# A nanobody on the acidic face of a lipocalin-like domain

The surface this nanobody covers is a stretch of β-sheet bordered by loops, on a lipocalin-like domain-containing protein from Persicobacter. Its strands expose aliphatic side chains, one loop carries aromatic rings and glycine, and acidic groups lie around the edges.

Target sequence: MNPDGIWNYMEDFGYGKSFGTVEIKSANGIISGIFQLREESEGEAPFEVELKARGKIEDNHLKLQATDYKITKGDPEMDYQLDSWDGQIINDQLIVGEAEDAQGVLGIFTFKREKA

Starting nanobody (VHH, 122 residues): QVQLVESGGGLVQAGGSLRLSCAASGSTSNIYAMGWYRQAPGKQRELVAVITSYGMIVYADSVEGRSTISSDNAKNTVYLQLSSLKPEDTAVYYCNALQRKWDSFREYKRYWGQGTQVTVSS

Structure prediction before any mutation:
Amino acid sequence: MNPDGIWNYMEDFGYGKSFGTVEIKSANGIISGIFQLREESEGEAPFEVELKARGKIEDNHLKLQATDYKITKGDPEMDYQLDSWDGQIINDQLIVGEAEDAQGVLGIFTFKREKA
Amino acid sequence: QVQLVESGGGLVQAGGSLRLSCAASGSTSNIYAMGWYRQAPGKQRELVAVITSYGMIVYADSVEGRSTISSDNAKNTVYLQLSSLKPEDTAVYYCNALQRKWDSFREYKRYWGQGTQVTVSS
């Protein structure tokens, strides 16, 4: 399957949620992603972040590691913890998996593709 | 500690239905996700369905929608209703739970059940 394009993103990590879009591009076996996300957590002000990630598809799983972030709305001094993703490719429109940050926070996420 | 016990597996004819149950016991507060995974012979364990505390319900089934996950909070039990079963659904089905640690907002514990065999005959 070709993962390239824009996906809708949702994640639930127990005390909060994250949602937005991710744009995926692939070249030479390397997958790149740019996430544009809003995060809403219990007891914290919401914020928006852009994440850059790289990874690969292996054994029907999309595996991504965040390499960079930028707070696009909210406290620019926030120390955002970079994520890794391991998603099972269900079909051309759905990827489902787990995301974990460097502190060990684990969420359930989806990539859902909009129909053309 | 949380213990997960699956039930409801067995042998069923193609086209039939089964309801799998997973009862959680022990220190069950702050469980924020429960779900079902399966592993067929010679294959990797794969997600089947998950339900989360913020109401996310996700299925790994085909677009045909042959499964439904639900919960009974009074019994700390999660169900997976499987219908229109096919031989390729034959697998060991495992319950999984994620619990937020009470003394840490950011950390989690993961629990697995022992699994229940589902066998679909043609």

All structures and effects here are computed: each verdict comes from a predicted model's interface score, with no laboratory measurement behind it. Numbering is sequential along each chain and follows no antibody scheme. Target residues are identified as such, and all others belong to the binder.

In the starting model, Tyr32 of CDR1 lies against target Phe13 and Gly14. CDR2 gathers around target Asp12 and extends over the sheet, while CDR3 covers target Tyr15 and Leu106 and pairs arginines with target Glu42, Glu44 and Glu98. Each variant is made from the baseline, the best design so far, and compared with it.

## The CDR3 loop

Asp103Tyr, in CDR3, improves predicted binding and becomes the baseline. Neither side chain touches the target steadily. Elsewhere, framework Glu46 reaches target His61 and Gln88, Val58 meets target Ile108, and Leu47 leaves target Val96. Removing a negative charge may help near an acidic surface, but no direct contact explains the gain.

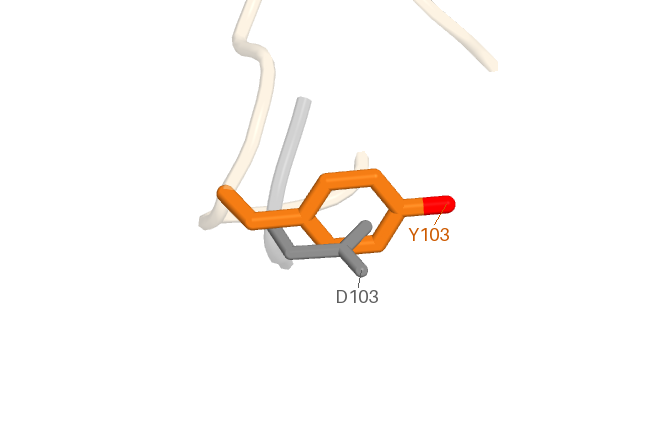
Asp103Tyr, with no target residue near enough to draw; in the close-ups, old side chains are gray, new ones orange and target residues blue. Throughout, dashed lines are the polar contacts of just the one model drawn; the text counts only contacts that most of the models share.

## CDR1 and CDR2 along the aromatic loop and sheet

Combining Tyr32Glu in CDR1 with Tyr54Phe and Tyr59Pro in CDR2 ranks far worse, and the model cannot place the binder reliably. In the baseline, Tyr32 packs on target Phe13 and Gly14 and hydrogen-bonds to the backbone of target Leu106. Tyr54 lies along the same aromatic loop and hydrogen-bonds to target Glu42, while Tyr59 only grazes the sheet. Both hydrogen-bonding hydroxyls are removed and proline constrains the backbone, so the cause cannot be singled out.

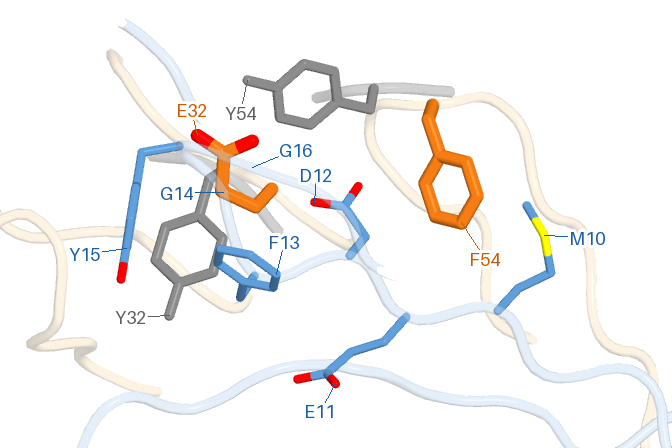
Tyr54Phe and Tyr32Glu beside target residues Met10 through Gly16.

Tyr32Ser alone is also far inferior by the score, again without a dependable pose. Serine keeps a hydroxyl but is probably too short to span the gap between target Phe13 and the backbone of target Leu106, and it offers no ring to lay against the loop.

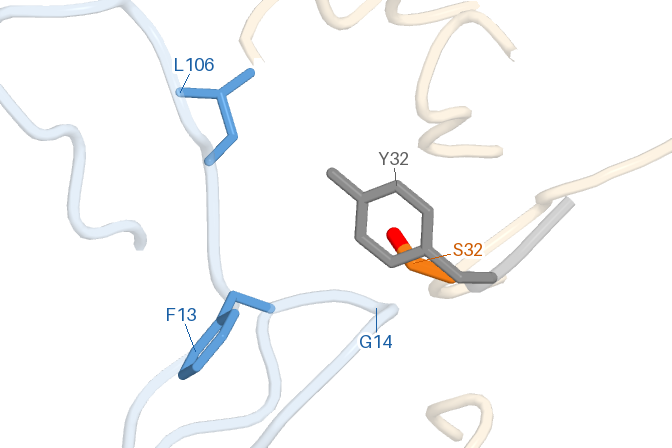
Tyr32Ser with target Phe13, Gly14 and Leu106.

With Val58Leu and Tyr59Asp in CDR2, predicted binding is essentially unchanged, and the baseline stays. Leucine covers the same target Val96, Ile108 and Thr110 as valine, and Asp59 is as peripheral as the tyrosine was. Leu98 gains target Ile108, while Glu46 loses its contacts and Tyr54 leaves target Tyr15. The patch under position 58 appears to accept either aliphatic side chain.

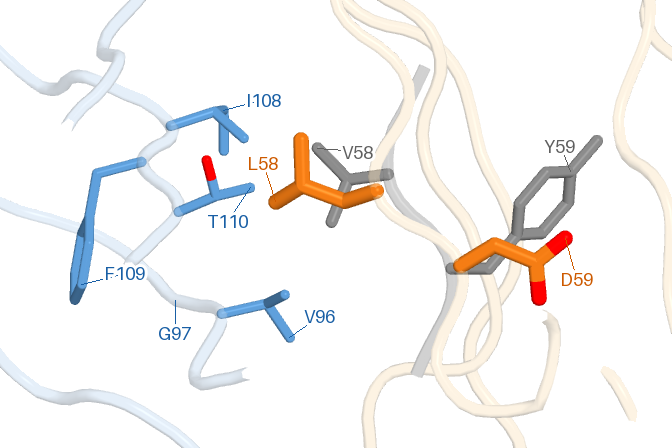
Val58Leu and Tyr59Asp near target Val96, Ile108 and Thr110.

## CDR3 on the strand around target Leu106

The CDR3 mutations Phe105Lys, Tyr108Arg and Arg110Lys greatly reduce predicted binding and leave the pose uncertain. Previously, Phe105 packed on target Tyr15, Tyr108 covered target Gly104, Val105 and Leu106, and Arg110 formed a salt bridge with target Glu98. Putting charges in place of rings on these uncharged surfaces is a plausible cost, even on an acidic target.

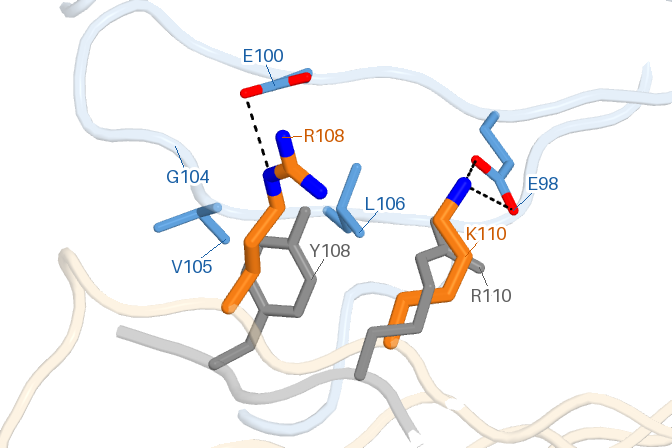
Tyr108Arg and Arg110Lys near target Glu98, Gly104, Val105 and Leu106.

Lys101Arg, Tyr108Ser and Arg110Lys, also in CDR3, rank far better, and all three enter the baseline. Ser108 still packs on target Val105 and Leu106, but now makes a backbone-to-backbone hydrogen bond with target Gly104 and bonds to the backbone of target Leu106. Lys110 keeps the salt bridge to target Glu98 and adds packing on target Leu106. Position 101 has no steady contact before or after.

Further away, Ser53 gains hydrogen bonds to target Asp12 and Leu47 returns to target Val96, while Tyr37 and Glu46 lose their contacts. Serine may let CDR3 settle against the strand, though no mutation is isolated. Since Arg110Lys appears here too, it is unlikely to explain the preceding loss by itself.

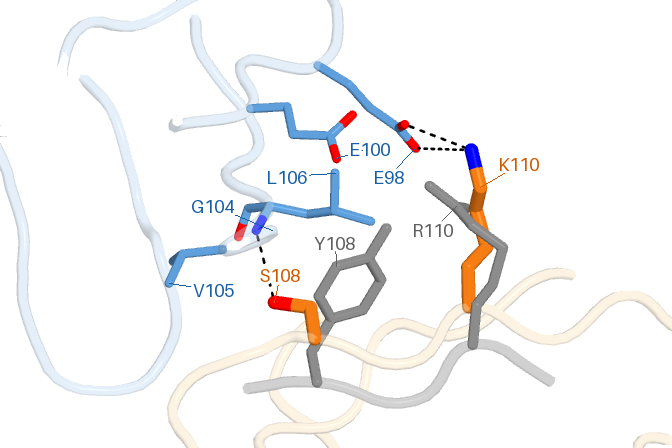
Tyr108Ser and Arg110Lys near target Glu98, Gly104, Val105 and Leu106.

Pairing Ser53Tyr in CDR2 with Ser108Ile in CDR3 is far inferior by the score and yields no trustworthy pose. Both serines were hydrogen-bonding, Ser53 to target Asp12 and Ser108 to the strand's backbone. Isoleucine has no polar side-chain group, and tyrosine holds its hydroxyl much further out, so either site could be disturbed.

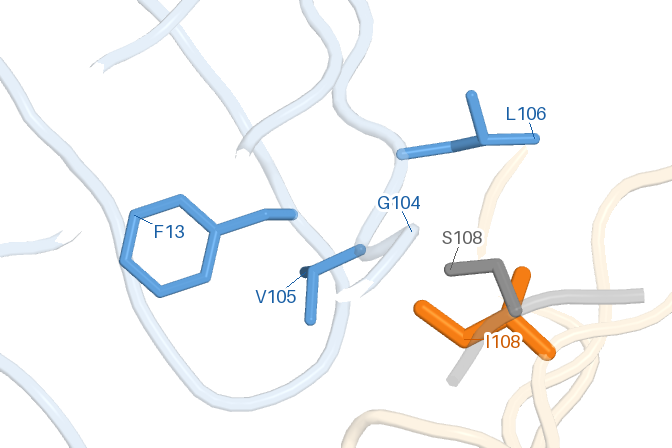
Ser108Ile with target Phe13, Gly104, Val105 and Leu106.

Predicted binding also falls steeply with Leu98Asn and Ser108Met in CDR3, and the binder's placement is unresolved. Leu98 had rested on target Leu106 and Ile108, a nonpolar surface that suits an amide poorly. Methionine, meanwhile, lacks the hydroxyl that Ser108 presented to the strand. Either mismatch could contribute.

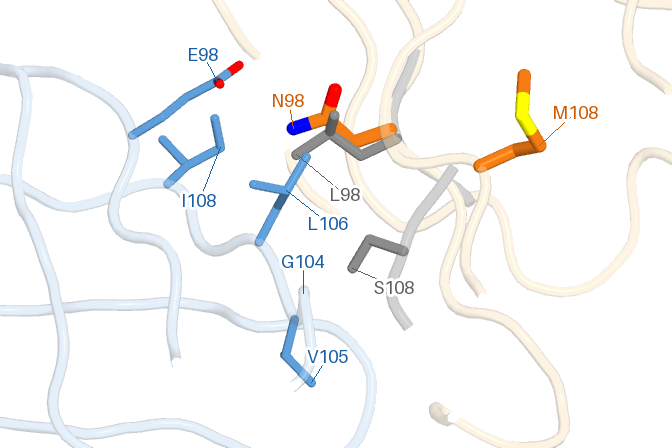
Ser108Met and Leu98Asn, laid onto the earlier design's pose, near target Glu98, Val105, Leu106 and Ile108.

## Around target Asp12 and the neighbouring glutamates

Ser53Tyr with Tyr54Leu, both in CDR2, ranks worse. Tyr53 gives up the serine's hydrogen bonds and only brushes target Asp12. Leu54 keeps its backbone bond and packing there but trades target Gly16 for Lys17. In CDR3, Ser108 and Lys110 also lose some packing. A looser hold on the aspartate may account for the decline.

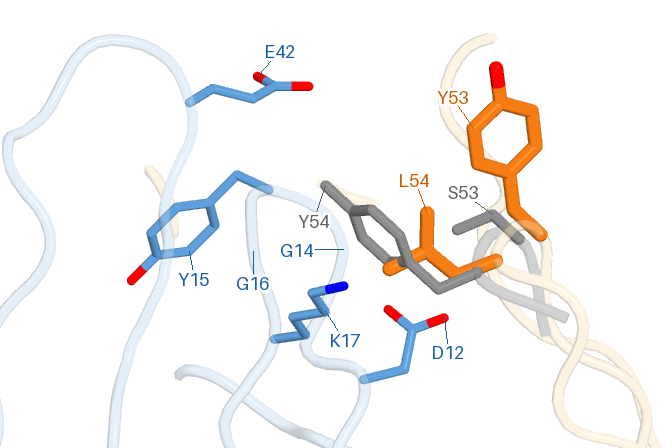
Tyr54Leu and Ser53Tyr near target Asp12, Gly16 and Lys17.

Tyr54Arg in CDR2, together with Leu98Arg and Arg106Gln in CDR3, sharply reduces predicted binding. Arg54 forms a salt bridge with target Glu42, but both it and Ser53 lose their hydrogen bonds to target Asp12. Arg98 pairs with target Glu98 and bonds to the backbone of target Gly107 while leaving target Leu106. Gln106 loses the salt bridge to target Glu44 and hardly reaches target Tyr15. The new ion pairs, which must compete with water, apparently do not repay these losses.

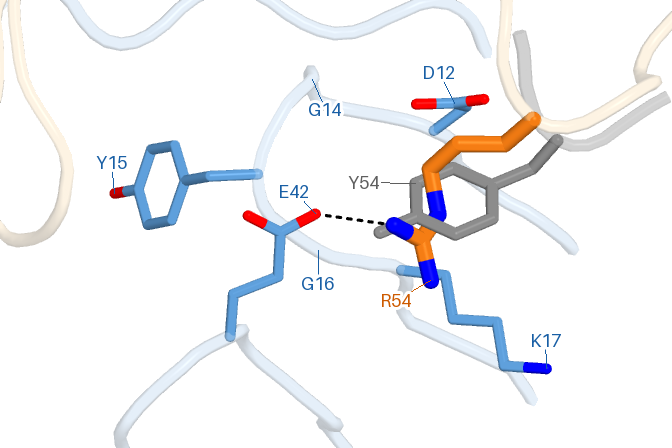
Tyr54Arg with target Asp12, Gly16 and Glu42.

## CDR1 and the margins of the sheet

The score finds Tyr32Phe in CDR1 plus Lys110Ile in CDR3 inferior. Phe32 still packs on target Phe13 and Gly14 and adds target Asp12, but without a hydroxyl it makes no bond to the backbone of target Leu106. Ile110 cannot form the salt bridge and sits only loosely by target Glu98 and Leu106. Each mutation removes a polar link, and their costs cannot be separated.

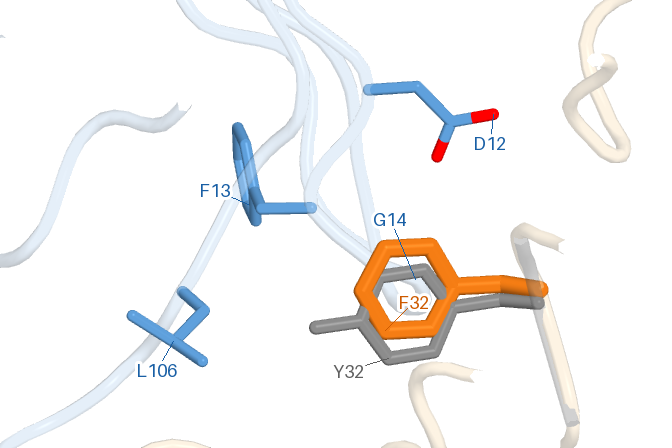
Tyr32Phe with target Asp12, Phe13, Gly14 and Leu106.

Val50Trp in CDR2 and Glu107His in CDR3 together rank far worse. Tryptophan packs on target Ile108, as valine did, and finds no new partner. His107 merely skims target Gln103 to Val105, where glutamate had packed on target Gly104, and Ser53 loses its backbone bond to target Asp12. The bulky indole may shift CDR2, but these modest contact changes do not fully explain so large a drop.

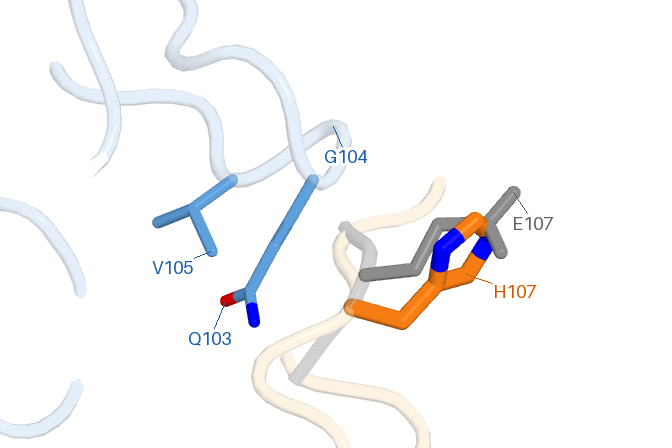
Glu107His beside target Gln103, Gly104 and Val105.

Predicted binding is reduced by Ser53Tyr with Tyr59Ile in CDR2. Tyr53 retains the backbone hydrogen bond to target Asp12 but loses the one made by serine's side chain. Position 59 stays marginal, while Met56 leaves target Thr110 and Ser108 leaves target Val105. Every variant carrying Tyr53 has declined, which suggests that a short hydroxyl suits this site, although the mutation is never tested alone.

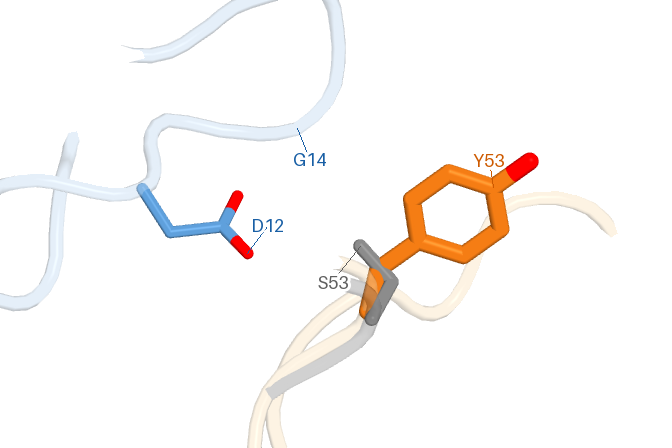
Ser53Tyr beside target Asp12 and Gly14.

## CDR1 and CDR3 at the aromatic loop

On its own, Tyr32His in CDR1 ranks worse. The imidazole preserves packing on target Phe13 and Gly14 but not the bond to the backbone of target Leu106. CDR3 loosens too: Arg106 leaves target Tyr15 and Glu44, and Glu107 leaves target Gly104. The milder loss than with serine suggests that a ring does part of the job and that tyrosine's longer reach completes it.

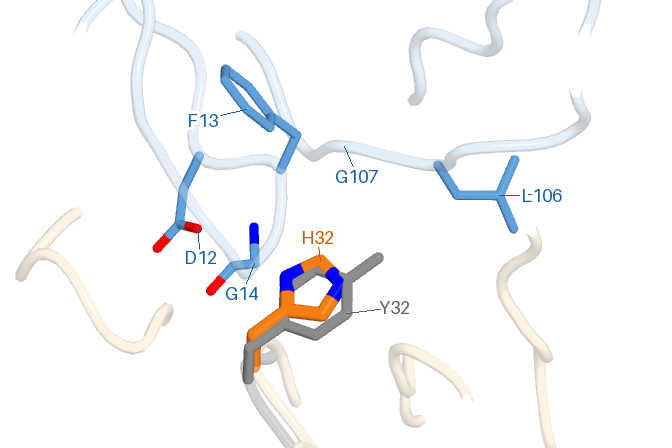
Tyr32His with target Phe13, Gly14 and Leu106.

Ser29Phe in CDR1 with Arg100Leu in CDR3 is superior by the score, and the pair joins the baseline. Position 29 makes no steady contact in either form. Leu100 keeps the packing on target Tyr15 and gives up the salt bridge to target Glu42, which therefore seems dispensable. Leucine may suit the aromatic ring better, or Phe29 may influence CDR1's shape, but no new contact explains the gain.

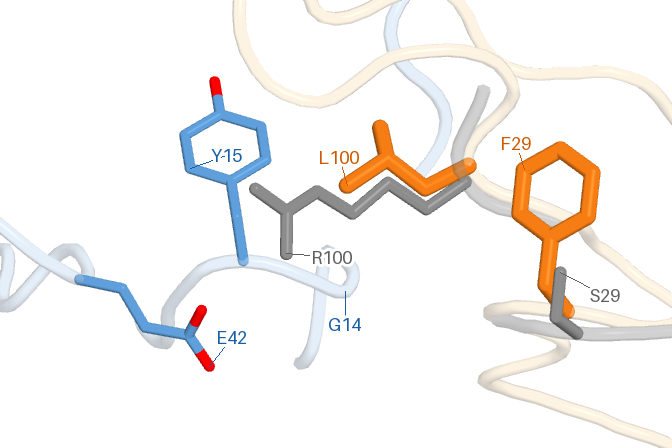
Arg100Leu and Ser29Phe, with target Gly14, Tyr15 and Glu42.

## The aliphatic patch on the sheet

The CDR2 mutations Thr52Asn, Val58His and Tyr59Pro rank far worse. Asn52 still touches target Asp12 but loses threonine's hydrogen bond to it and the packing on target Ile108. His58 comes off target Val96, although Pro59 now packs on that residue and target Ile90. Tyr54 and Met56 shed contacts as well. Threonine's hydroxyl and methyl seem well matched to a site between an acid and an aliphatic group, though all three mutations could unsettle the loop.

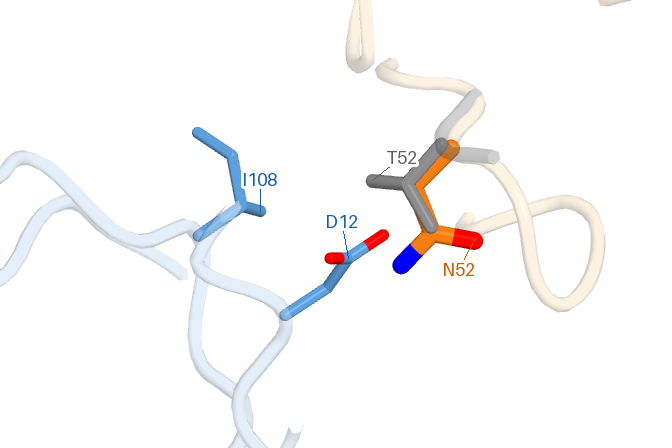
Thr52Asn with target Asp12 and Ile108.

Tyr59Leu in CDR2, with Leu98Val and Ser108Met in CDR3, greatly reduces predicted binding, and no reliable pose emerges. Tyr59 had little contact to lose, so suspicion falls on the other two. Valine may be too short to cover target Leu106 and Ile108, and methionine again removes the hydroxyl beside the strand. Size alone is a poor explanation at position 108, where tyrosine was accommodated earlier.

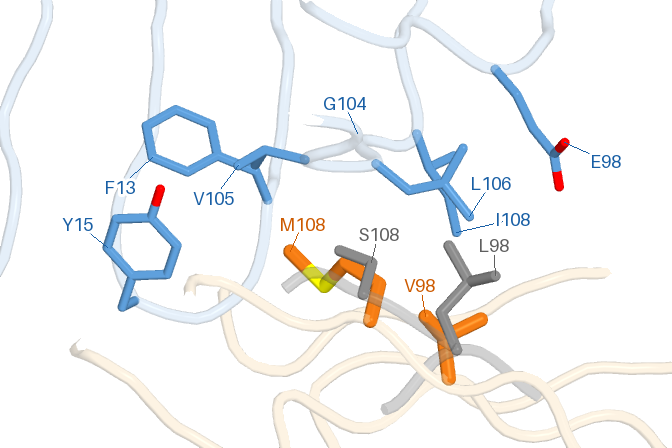
Ser108Met and Leu98Val near target Val105, Leu106 and Ile108.

## CDR1 and CDR2 beside target Phe13 and Gly14

Tyr32Ala in CDR1 is far inferior by the score. Its methyl group scarcely reaches target Phe13 and Gly14, and the bond to the backbone of target Leu106 disappears. Ser53 also loses its bonds to target Asp12, and Met56 leaves target Thr110, suggesting that Tyr32 helps hold CDR2 in position on the target.

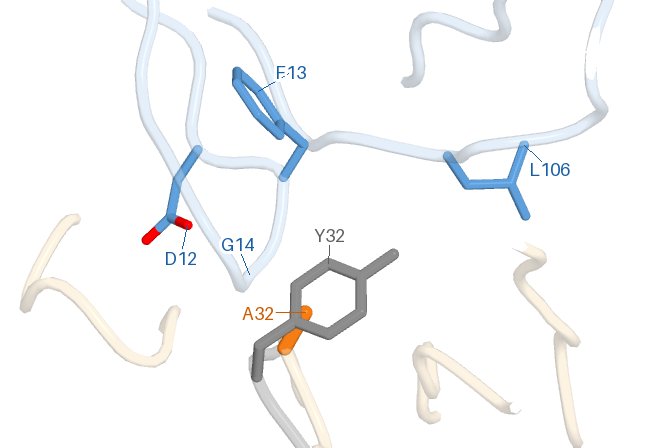
Tyr32Ala with target Asp12, Phe13, Gly14 and Leu106.

Tyr32Val in CDR1, with Tyr54Lys and Tyr59Trp in CDR2, ranks far worse. Val32 keeps only target Gly14, losing target Phe13 and the backbone bond. Lys54 holds on to target Asp12 and forms a salt bridge with target Glu42, but leaves target Gly16 and Lys17. Trp59 remains peripheral. The missing ring at position 32 could be enough to explain the result, and the added ion pair does not offset the loss.

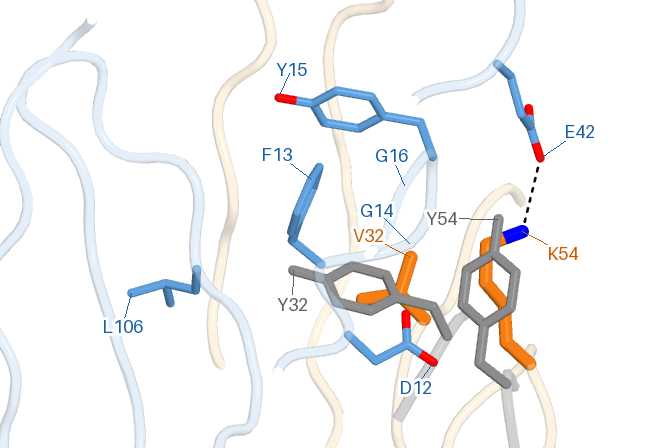
Tyr54Lys and Tyr32Val near target Asp12, Phe13, Gly14, Glu42 and Leu106.

## The assembled interface

The best design carries Ser29Phe, Arg100Leu, Lys101Arg, Asp103Tyr, Tyr108Ser and Arg110Lys. It ranks far better than the start, and its interface is predicted with confidence.

Final sequence: QVQLVESGGGLVQAGGSLRLSCAASGSTFNIYAMGWYRQAPGKQRELVAVITSYGMIVYADSVEGRSTISSDNAKNTVYLQLSSLKPEDTAVYYCNALQLRWYSFRESKKYWGQGTQVTVSS

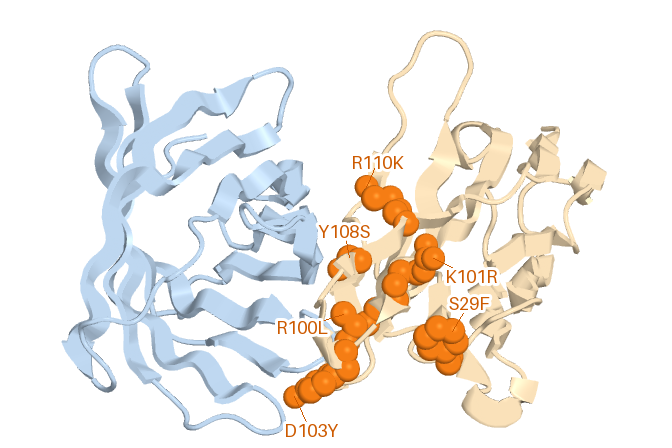
The final complex, with the target pale blue, the binder pale orange and side chains that differ from the start as orange spheres.

## What the target asks of a binder

The predictions favor tyrosine at position 32, with a ring for target Phe13 and Gly14 and a hydroxyl for the backbone of target Leu106. This is the firmest preference, since serine, histidine and alanine each rank worse as single mutations.

The other preferences rest on combined mutations or modelled contacts. Target Asp12 is best served by short hydroxyl side chains at 52 and 53, with Tyr54 lying along the loop. The sheet suits aliphatic partners: Val50, Met56, valine or leucine at 58, and Leu98. In CDR3, the predictions favor Ser108 against the strand's backbone, Leu100 on target Tyr15, and basic side chains at 106 and 110 for target Glu44 and Glu98. Phe29, Arg101 and Tyr103 accompany gains without steady target contact, and position 59 is marginal.

The predictions disfavor shrinking position 32, enlarging 50 or 53, and replacing Ser108 with isoleucine or methionine. They also disfavor exchanging well-packed side chains for positive charges simply because the target is acidic: every variant that builds a salt bridge from position 54 to target Glu42 ranks far worse, while the best design has no salt bridge to that glutamate at all.